The starting design is a helical minibinder of 67 residues directed at a rhodanese domain-containing protein.

Target sequence: MDNYIRSLDMKAIVSAKVEADSFIEMYNKGEAILLDVRYGFEHKVWGLPFTCNIPLNELPDRLGELPNDKIIVCACPESCRSNIAKQYLSLKGFNAKILTCGMLTLMERLKGGKAKDLHLEA

Starting binder sequence: SNYSPEEMRALYDSLFRLLEVVGGPGARREVAAAATSERSFREELARRLAEAYPESADHFREQLLDQ

This is the structural model for those sequences.
């Protein structure tokens, strides 16, 4: 853990963030998935069907569900839980990033019929 | 739905934040002012979200109205 913390310079922190448009581009190329770390009841009420939902507190027991060859873009409504998830997954060797301003920013990008910009298969 | 009271409060908080994303900072107040009951409140919320996300309209109606 100490060496991971030492590695978190400004460049690392800035590069860990993914904007909604960048996520859409990477998703459509098959380079990234969205990991929703909200509780299951949150995801059920309003979630994106293409997202993987693993609540933050279940993540240590469910790492095997995550791809090793893609960027794991962590999301919650804003950033608190997704930041914890990103740090944890990075310590476990995943290529993890944070969706900037969370699911709500992505939802703002997709409103008004723009959800079709996501291609379910790349 | 079979959510606890605490879970229900969190769900509505989350939905209000989404509603303000789609309709602006006054949207929560507009929905609350239009509603005469909890059911009519959920109906107006579902209507606004279904309009904003036509690709997910049936999902929002189901989650808010068919529980």
């Amino acid at each position: 853990m100490d060496n991971y913390i030492r590695s978190l310079d400004m460049k690392a922190i800035v590069s860990a963030k993914v904007e909604a448009d960048s996520f859409i581009e990477m998703y459509n190329k098959g380079e990234a998935i969205l990991l929703d770390v909200r509780y299951g009841f949150e995801h059920k009420v309003w979630g994106l069907p293409f997202t993987c939902n693993i609540p933050l507190n279940e993540l240590p027991d469910r790492l095997g569900e995550l791809p090793n060859d893609k960027i794991i873009v962590c999301a919650c409504p804003e950033s608190c839980r997704s930041n914890i998830a990103k740090q944890y997954l990075s310590l476990k060797g995943f290529n993890a990033k944070i969706l900037t301003c969370g699911m709500l920013t992505l939802m703002e990008r997709l409103k008004g019929g723009k959800a079709k910009d996501l291609h379910l298969e790349a | 739905s079979n959510y606890s009271p605490e879970e229900m409060r969190a769900l509505y908080d989350s939905l209000f934040r989404l509603l303000e994303v789609v309709g602006g900072p006054g949207a929560r107040r507009e929905v609350a002012a239009a509603a005469t009951s909890e059911r009519s409140f959920r109906e107006e919320l579902a209507r606004r979200l279904a309009e904003a996300y036509p690709e997910s309209a049936d999902h929002f109606r189901e989650q808010l109205l068919d529980q």

The binder's first helix lies along target Phe41, Val45, Trp46, Leu104 and Met107, and its Arg17 forms a salt bridge with target Glu78. Binder residues 52 to 55 meet the target between Met107 and Ala115, while the fourth helix rests against target Lys44, Val45 and Trp46.

All structures and binding outcomes described here come from computational prediction, not measurement. Each variant is built on and compared with the reference, the best design so far, which is initially the starting design.

## Variant 1: Glu55Arg

Binder Glu55 sits in a loop against target Gly113 and Ala115. Once Glu55Arg is introduced, the predicted interaction weakens, and the reference stands. The complex cannot be modelled reliably, but a positive charge may be unwelcome near target Lys114 and Lys116.

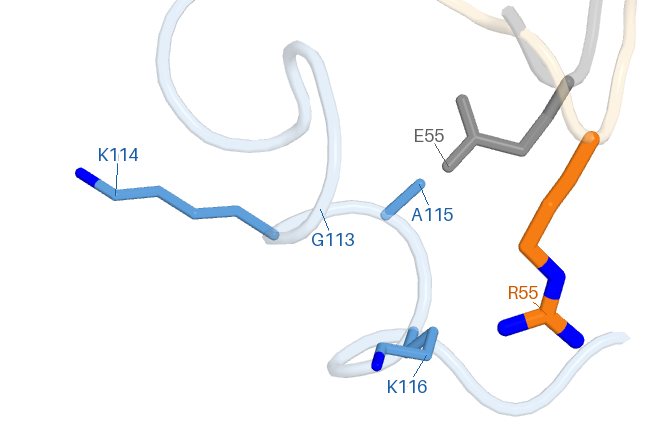
Glu55Arg beside target Gly113, Lys114, Ala115 and Lys116, with the old side chain gray, the new one orange and target residues blue. Here and below, any dashes link polar atoms that lie close in one sampled model; only those that persist from model to model count as bonds in the text.

## Variant 2: Leu11Ala/Glu55Met

Binder Leu11, in the first helix, touches target Phe41 and Val45, and Glu55 touches target Gly113 and Ala115. For this variant, predicted binding stays about the same, so neither substitution is kept. Ala11 holds the same partners, while Met55 lies against target Leu110, Ala115 and Leu120. Both may be tolerated, or their effects may offset each other.

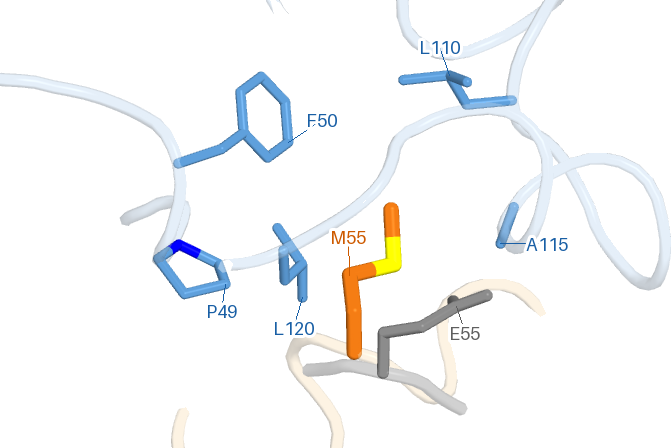
Glu55Met near target Leu110, Ala115 and Leu120, with the old binder laid onto the new pose.

## Variant 3: Glu55Val/His59Asp

Glu55 is replaced together with binder His59, which hydrogen-bonds from the fourth helix to the backbone of target Lys44 and Val45. Modelled binding after Glu55Val/His59Asp is weaker, and the pair is dropped. No dependable pose emerges. Aspartate cannot normally donate a hydrogen bond as histidine does, although valine could equally be responsible.

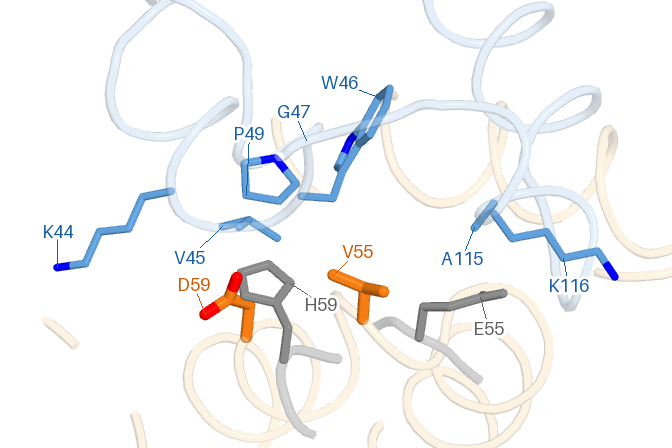
Glu55Val/His59Asp with target Lys44 to Gly47, Pro49, Ala115 and Lys116.

## Variant 4: Tyr3Phe/Val22Asn

Binder Tyr3, in the N-terminal loop, rests on target Phe41, and Val22, in the first helix, only grazes target Lys111. Predicted affinity is diminished relative to the reference, which stays in place. The binder's position is too uncertain to attribute the loss to either substitution.

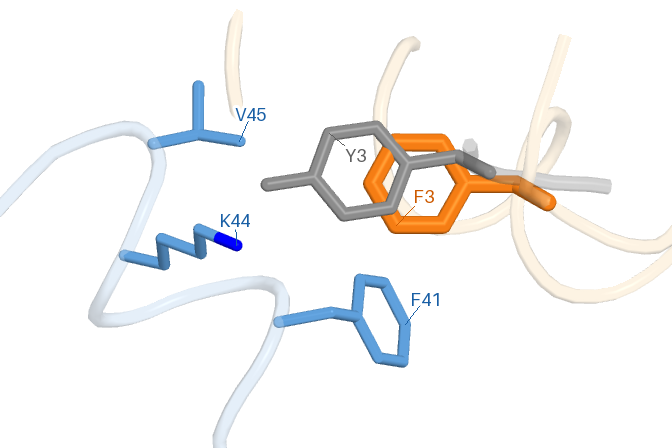
Tyr3Phe near target Phe41, Lys44 and Val45.

## Variant 5: Ser56Phe

Binder Ser56, a loop residue, has no stable contact with the target. Compared with the reference, Ser56Phe produces tighter predicted binding and becomes the new reference. The ring settles against target Leu48, Pro49, Phe50, Ala115 and Leu120, probably burying a hydrophobic patch that serine leaves unused. Binder Leu64 and Gln67 also reach target Val45 and Lys44, respectively.

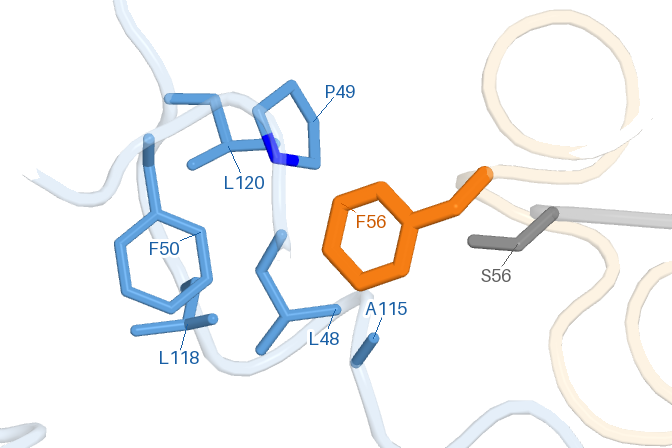
Ser56Phe among target Leu48, Pro49, Phe50, Ala115 and Leu120.

## Variant 6: Leu18Lys/His59Asn

Binder Leu18, in the first helix, contacts target Trp46, Leu104 and Met107. His59 now hydrogen-bonds to the backbone of target Gly47 and touches target Pro49. In silico, the pair should lower affinity sharply, and it is discarded. There is no reliable structure to inspect. Placing a charge among hydrophobic residues is a plausible cause, but Asn59 may contribute.

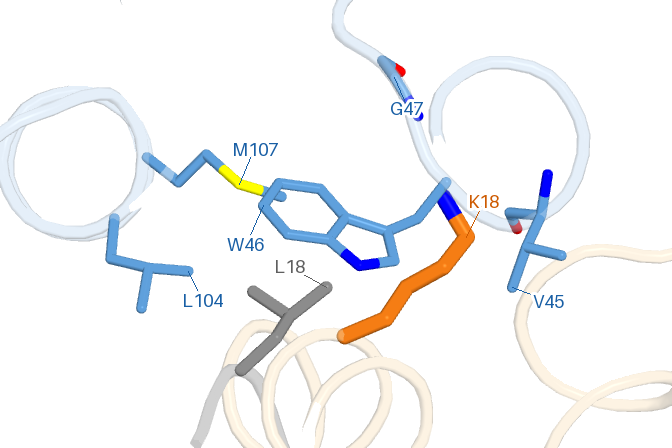
Leu18Lys near target Trp46, Leu104 and Met107.

## Variant 7: His59Gln

Binder His59, which meets target Gly47 and Pro49, is here replaced alone. With His59Gln introduced, the predicted interaction is essentially unaltered, and histidine stays. Glutamine preserves both the backbone hydrogen bond and the proline contact, suggesting that a polar side chain of similar reach can stand in for the ring.

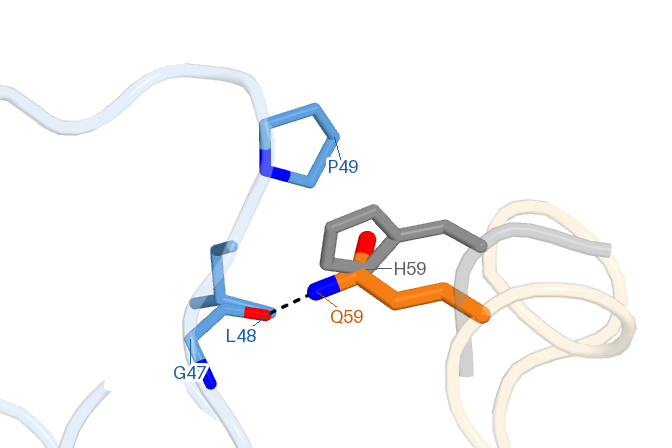
His59Gln beside target Gly47, Leu48 and Pro49.

## Variant 8: Ala52His/Leu64Trp

Binder Ala52, in the third helix, shares a backbone hydrogen bond with target Gly112, and Leu64, in the fourth, touches target Val45. For this variant, binding probably deteriorates, so the reference is retained. His52 keeps the backbone bond, and Trp64 keeps its contact while adding a hydrogen bond to the target Val45 backbone. These contacts do not explain the loss.

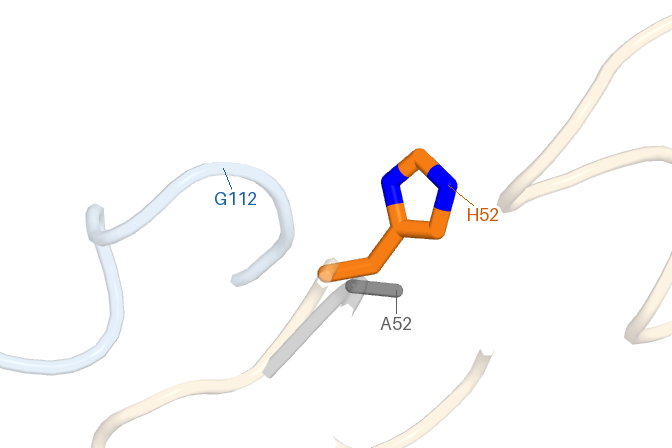
Ala52His beside target Gly112.

## Variant 9: Glu55Asp

In the current reference, binder Glu55 lies along target Gly113, Ala115 and Lys116, hydrogen-bonding to the lysine's backbone. Computed binding after Glu55Asp is about the same, and glutamate stays. Aspartate gives up target Gly113 and the backbone bond but forms a salt bridge with target Lys116, apparently an even exchange.

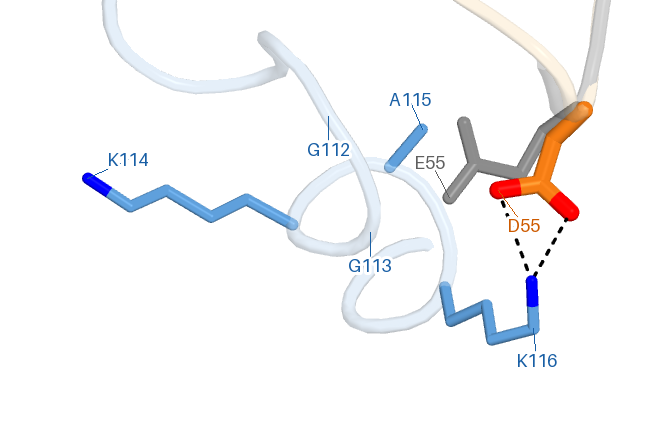
Glu55Asp beside target residues Gly112 to Lys116.

## Variant 10: Ser14Phe/Leu15Phe

In the first helix, binder Ser14 now only brushes target Glu42 and Trp46, while Leu15 contacts target Val45 and Trp46. Predicted affinity improves over the reference, and both substitutions are carried forward. Phe14 lies against target Trp46, Pro77 and Leu104, and Phe15 keeps the leucine's partners. Binder Gln63 also gains a hydrogen bond to the target His43 backbone. Greater hydrophobic burial around target Trp46 is the likely benefit, though neither ring is tested alone.

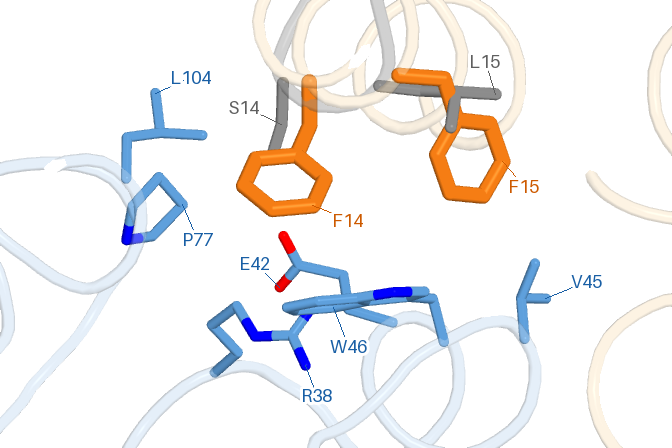
Ser14Phe/Leu15Phe with target Val45, Trp46, Pro77 and Leu104.

## Variant 11: Val21Ile/Val22Met

Binder Val21, in the first helix, touches target Leu104, Met107 and Glu108, and its backbone hydrogen-bonds to target Lys111, which Val22 just reaches. Against the reference, the pair produces much looser predicted binding and is not kept. Ile21 loses target Met107, and Met22 finds no lasting partner. Larger side chains may fit poorly here, but such small contact changes hardly account for the size of the drop.

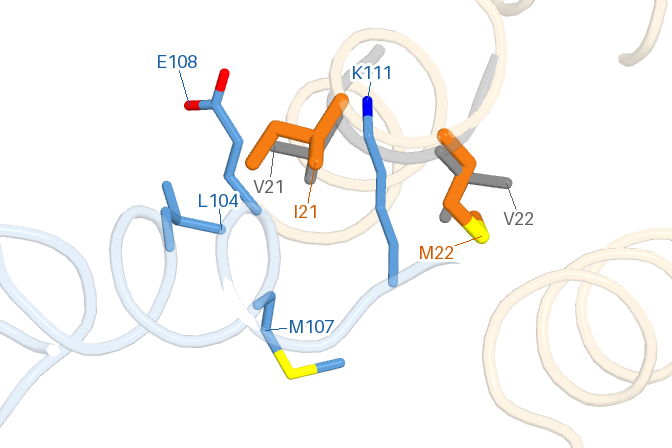
Val21Ile/Val22Met near target Leu104, Met107, Glu108 and Lys111.

## Variant 12: Tyr3Phe/Ala10Met

Binder Tyr3 now rests on target Phe41 and Val45, whereas Ala10, in the first helix, makes no consistent contact. In silico, the pair should raise affinity, and this variant becomes the reference. Phe3 keeps the tyrosine's partners, and Met10 reaches target Tyr39 and Phe41. A flexible nonpolar chain suits these aromatic rings and may explain the gain, although its effect is not isolated.

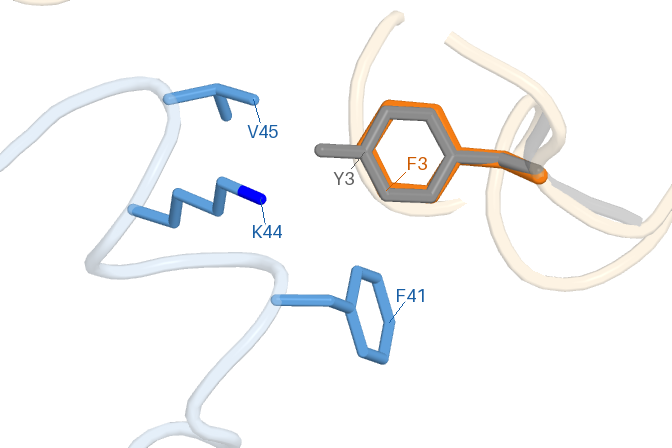
Tyr3Phe beside target Phe41, Lys44 and Val45.

## Variant 13: Phe14Tyr/Arg42Lys

Binder Phe14 contacts target Trp46, Pro77 and Leu104, and binder Arg42, in the third helix, skims target Val45. Once both are replaced, the predicted interaction weakens greatly, and the reference stands. Tyr14 loses target Leu104, Lys42 has no persistent contact, and binder Phe56 slips from target Leu48. A hydroxyl may be hard to accommodate in the nonpolar site at position 14, but Lys42 cannot be excluded.

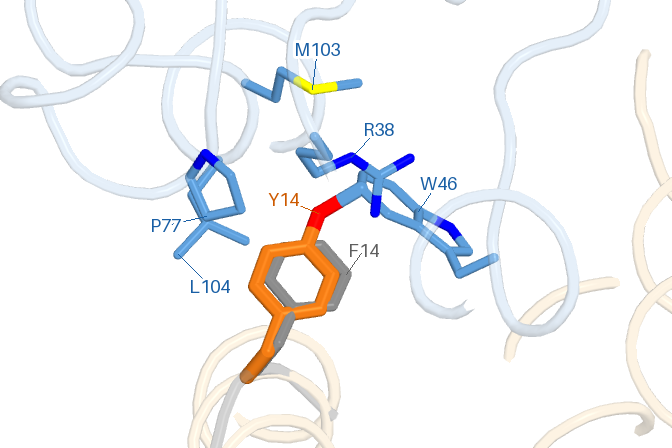
Phe14Tyr among target Arg38, Trp46, Pro77, Met103 and Leu104.

## Variant 14: Arg17His/Glu55Asp

Binder Arg17 touches target Leu104 and pairs with target Glu78, while Glu55 hydrogen-bonds to the backbone of target Ala115 and Lys116. For this variant, binding probably deteriorates, and neither substitution is adopted. His17 retains only target Leu104, and Asp55 again forms a salt bridge with target Lys116. Since Glu55Asp alone is neutral in an earlier reference, losing the bridge to target Glu78 is the likelier cause.

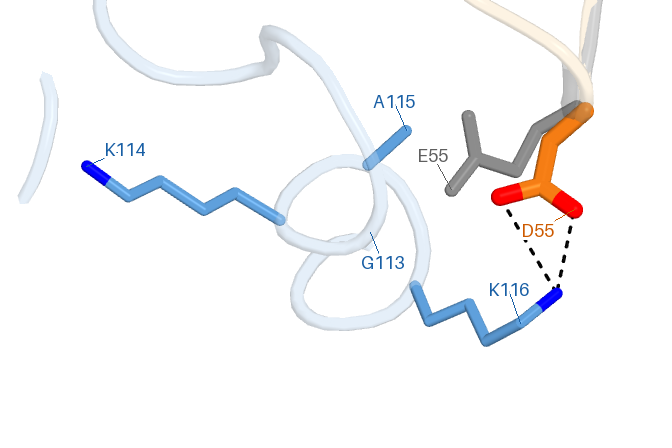
Glu55Asp beside target Gly113, Lys114, Ala115 and Lys116.

## Variant 15: Phe14Ser/Phe56Tyr

Binder Phe14 sits against target Trp46, Pro77 and Leu104, and Phe56 covers the patch around target Pro49 and Phe50. Modelled binding after Phe14Ser/Phe56Tyr is far weaker, so both phenylalanines stay. Tyr56 keeps all its predecessor's partners, but Ser14 offers only a hydrogen bond to target Trp46, and binder Phe15 loses that tryptophan. This points to lost burial at position 14, though the hydroxyl at 56 could also carry a cost.

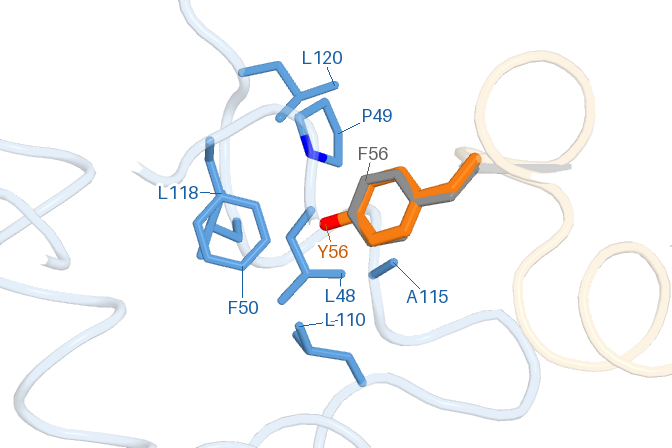
Phe56Tyr among target Leu48, Pro49, Phe50, Ala115 and Leu120.

## Variant 16: Phe3Tyr/Glu7Ala

Binder Phe3 touches target Phe41 and Val45, and Glu7, in the first helix, also touches target Phe41. Predicted affinity is roughly retained, and the reference is unchanged. Both new residues keep the same partners, suggesting that either ring serves at position 3 and that the charge at 7 matters little. This indirectly favors Met10 as the source of the gain in variant 12.

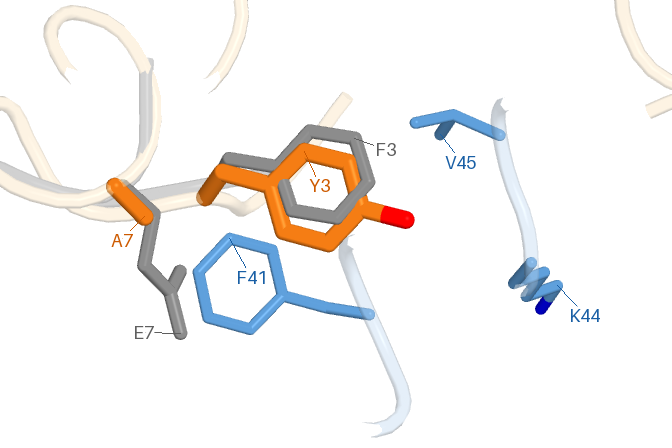
Phe3Tyr/Glu7Ala near target Phe41, Lys44 and Val45.

## Variant 17: Leu11Trp/Val22Thr

Binder Leu11 now contacts target Phe41, Glu42 and Val45, while Val22 sits at the fringe of target Lys111. Relative to the reference, the pair produces much looser predicted binding and is set aside. Thr22 rests against target Lys111, but Trp11 keeps only target Val45. Tryptophan may be too bulky for a site that appears to accept alanine, although Thr22 may share responsibility.

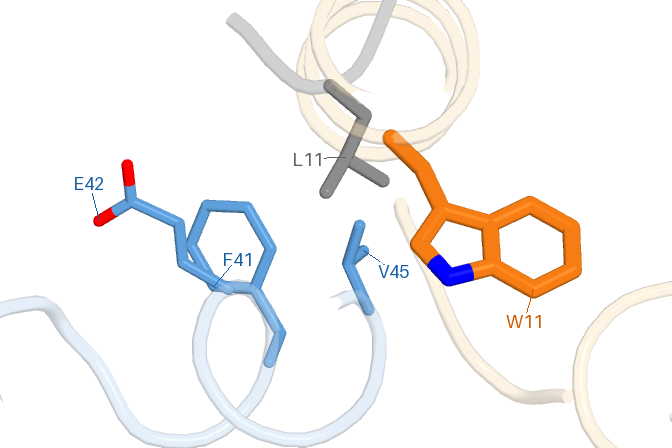
Leu11Trp beside target Phe41, Glu42 and Val45.

## Variant 18: Leu11Arg

Binder Leu11, against target Phe41, Glu42 and Val45, is here replaced alone. In silico, Leu11Arg should lower affinity steeply, and leucine stays. Arginine makes no stable contact, even with target Glu42, and binder Phe3 and Glu7 both lose target Phe41. A long, charged side chain probably fits this largely hydrophobic site poorly and loosens the binder's N-terminal end.

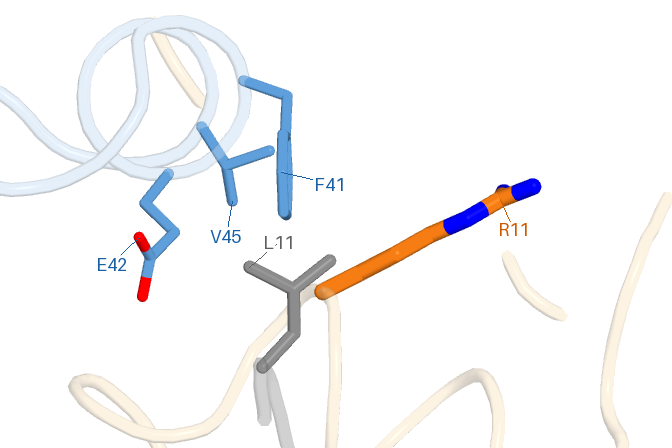
Leu11Arg beside target Phe41, Glu42 and Val45.

## Final design and target preferences

The best design overall is variant 12, which carries Tyr3Phe/Ala10Met/Ser14Phe/Leu15Phe/Ser56Phe. It is predicted to bind far better than the starting design, and its interface is modelled with confidence.

Final binder sequence: SNFSPEEMRMLYDFFFRLLEVVGGPGARREVAAAATSERSFREELARRLAEAYPEFADHFREQLLDQ

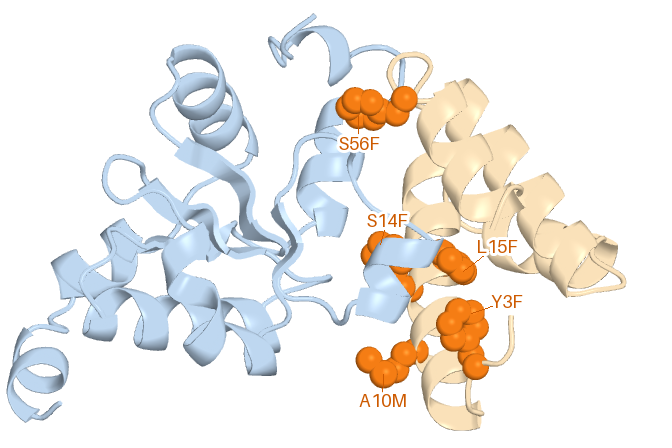
The whole final complex, with the target pale blue, the binder pale orange and side chains that differ from the start as orange spheres.

The predictions chiefly favor nonpolar side chains that reach unused hydrophobic surface. The clearest case is binder Phe56 on target Leu48, Pro49, Phe50, Ala115 and Leu120. They also favor binder Phe14, Phe15 and Leu18 around target Trp46, and, near target Phe41, an aromatic ring at binder position 3, methionine at 10 and a modestly sized nonpolar residue at 11.

Among polar contacts, the predictions support binder Arg17 opposite target Glu78, histidine or glutamine at 59 for the target Gly47 backbone, and glutamate or aspartate at 55 near target Lys116, where methionine also seems tolerated. Binder Tyr53 and Phe60 contact target Met107 but are untested.

The predictions argue directly against arginine at binder positions 11 and 55. Less certainly, because the evidence comes from paired substitutions, they disfavor tryptophan at 11, serine or tyrosine at 14, histidine at 17, lysine at 18, and changes to Val21 and Val22.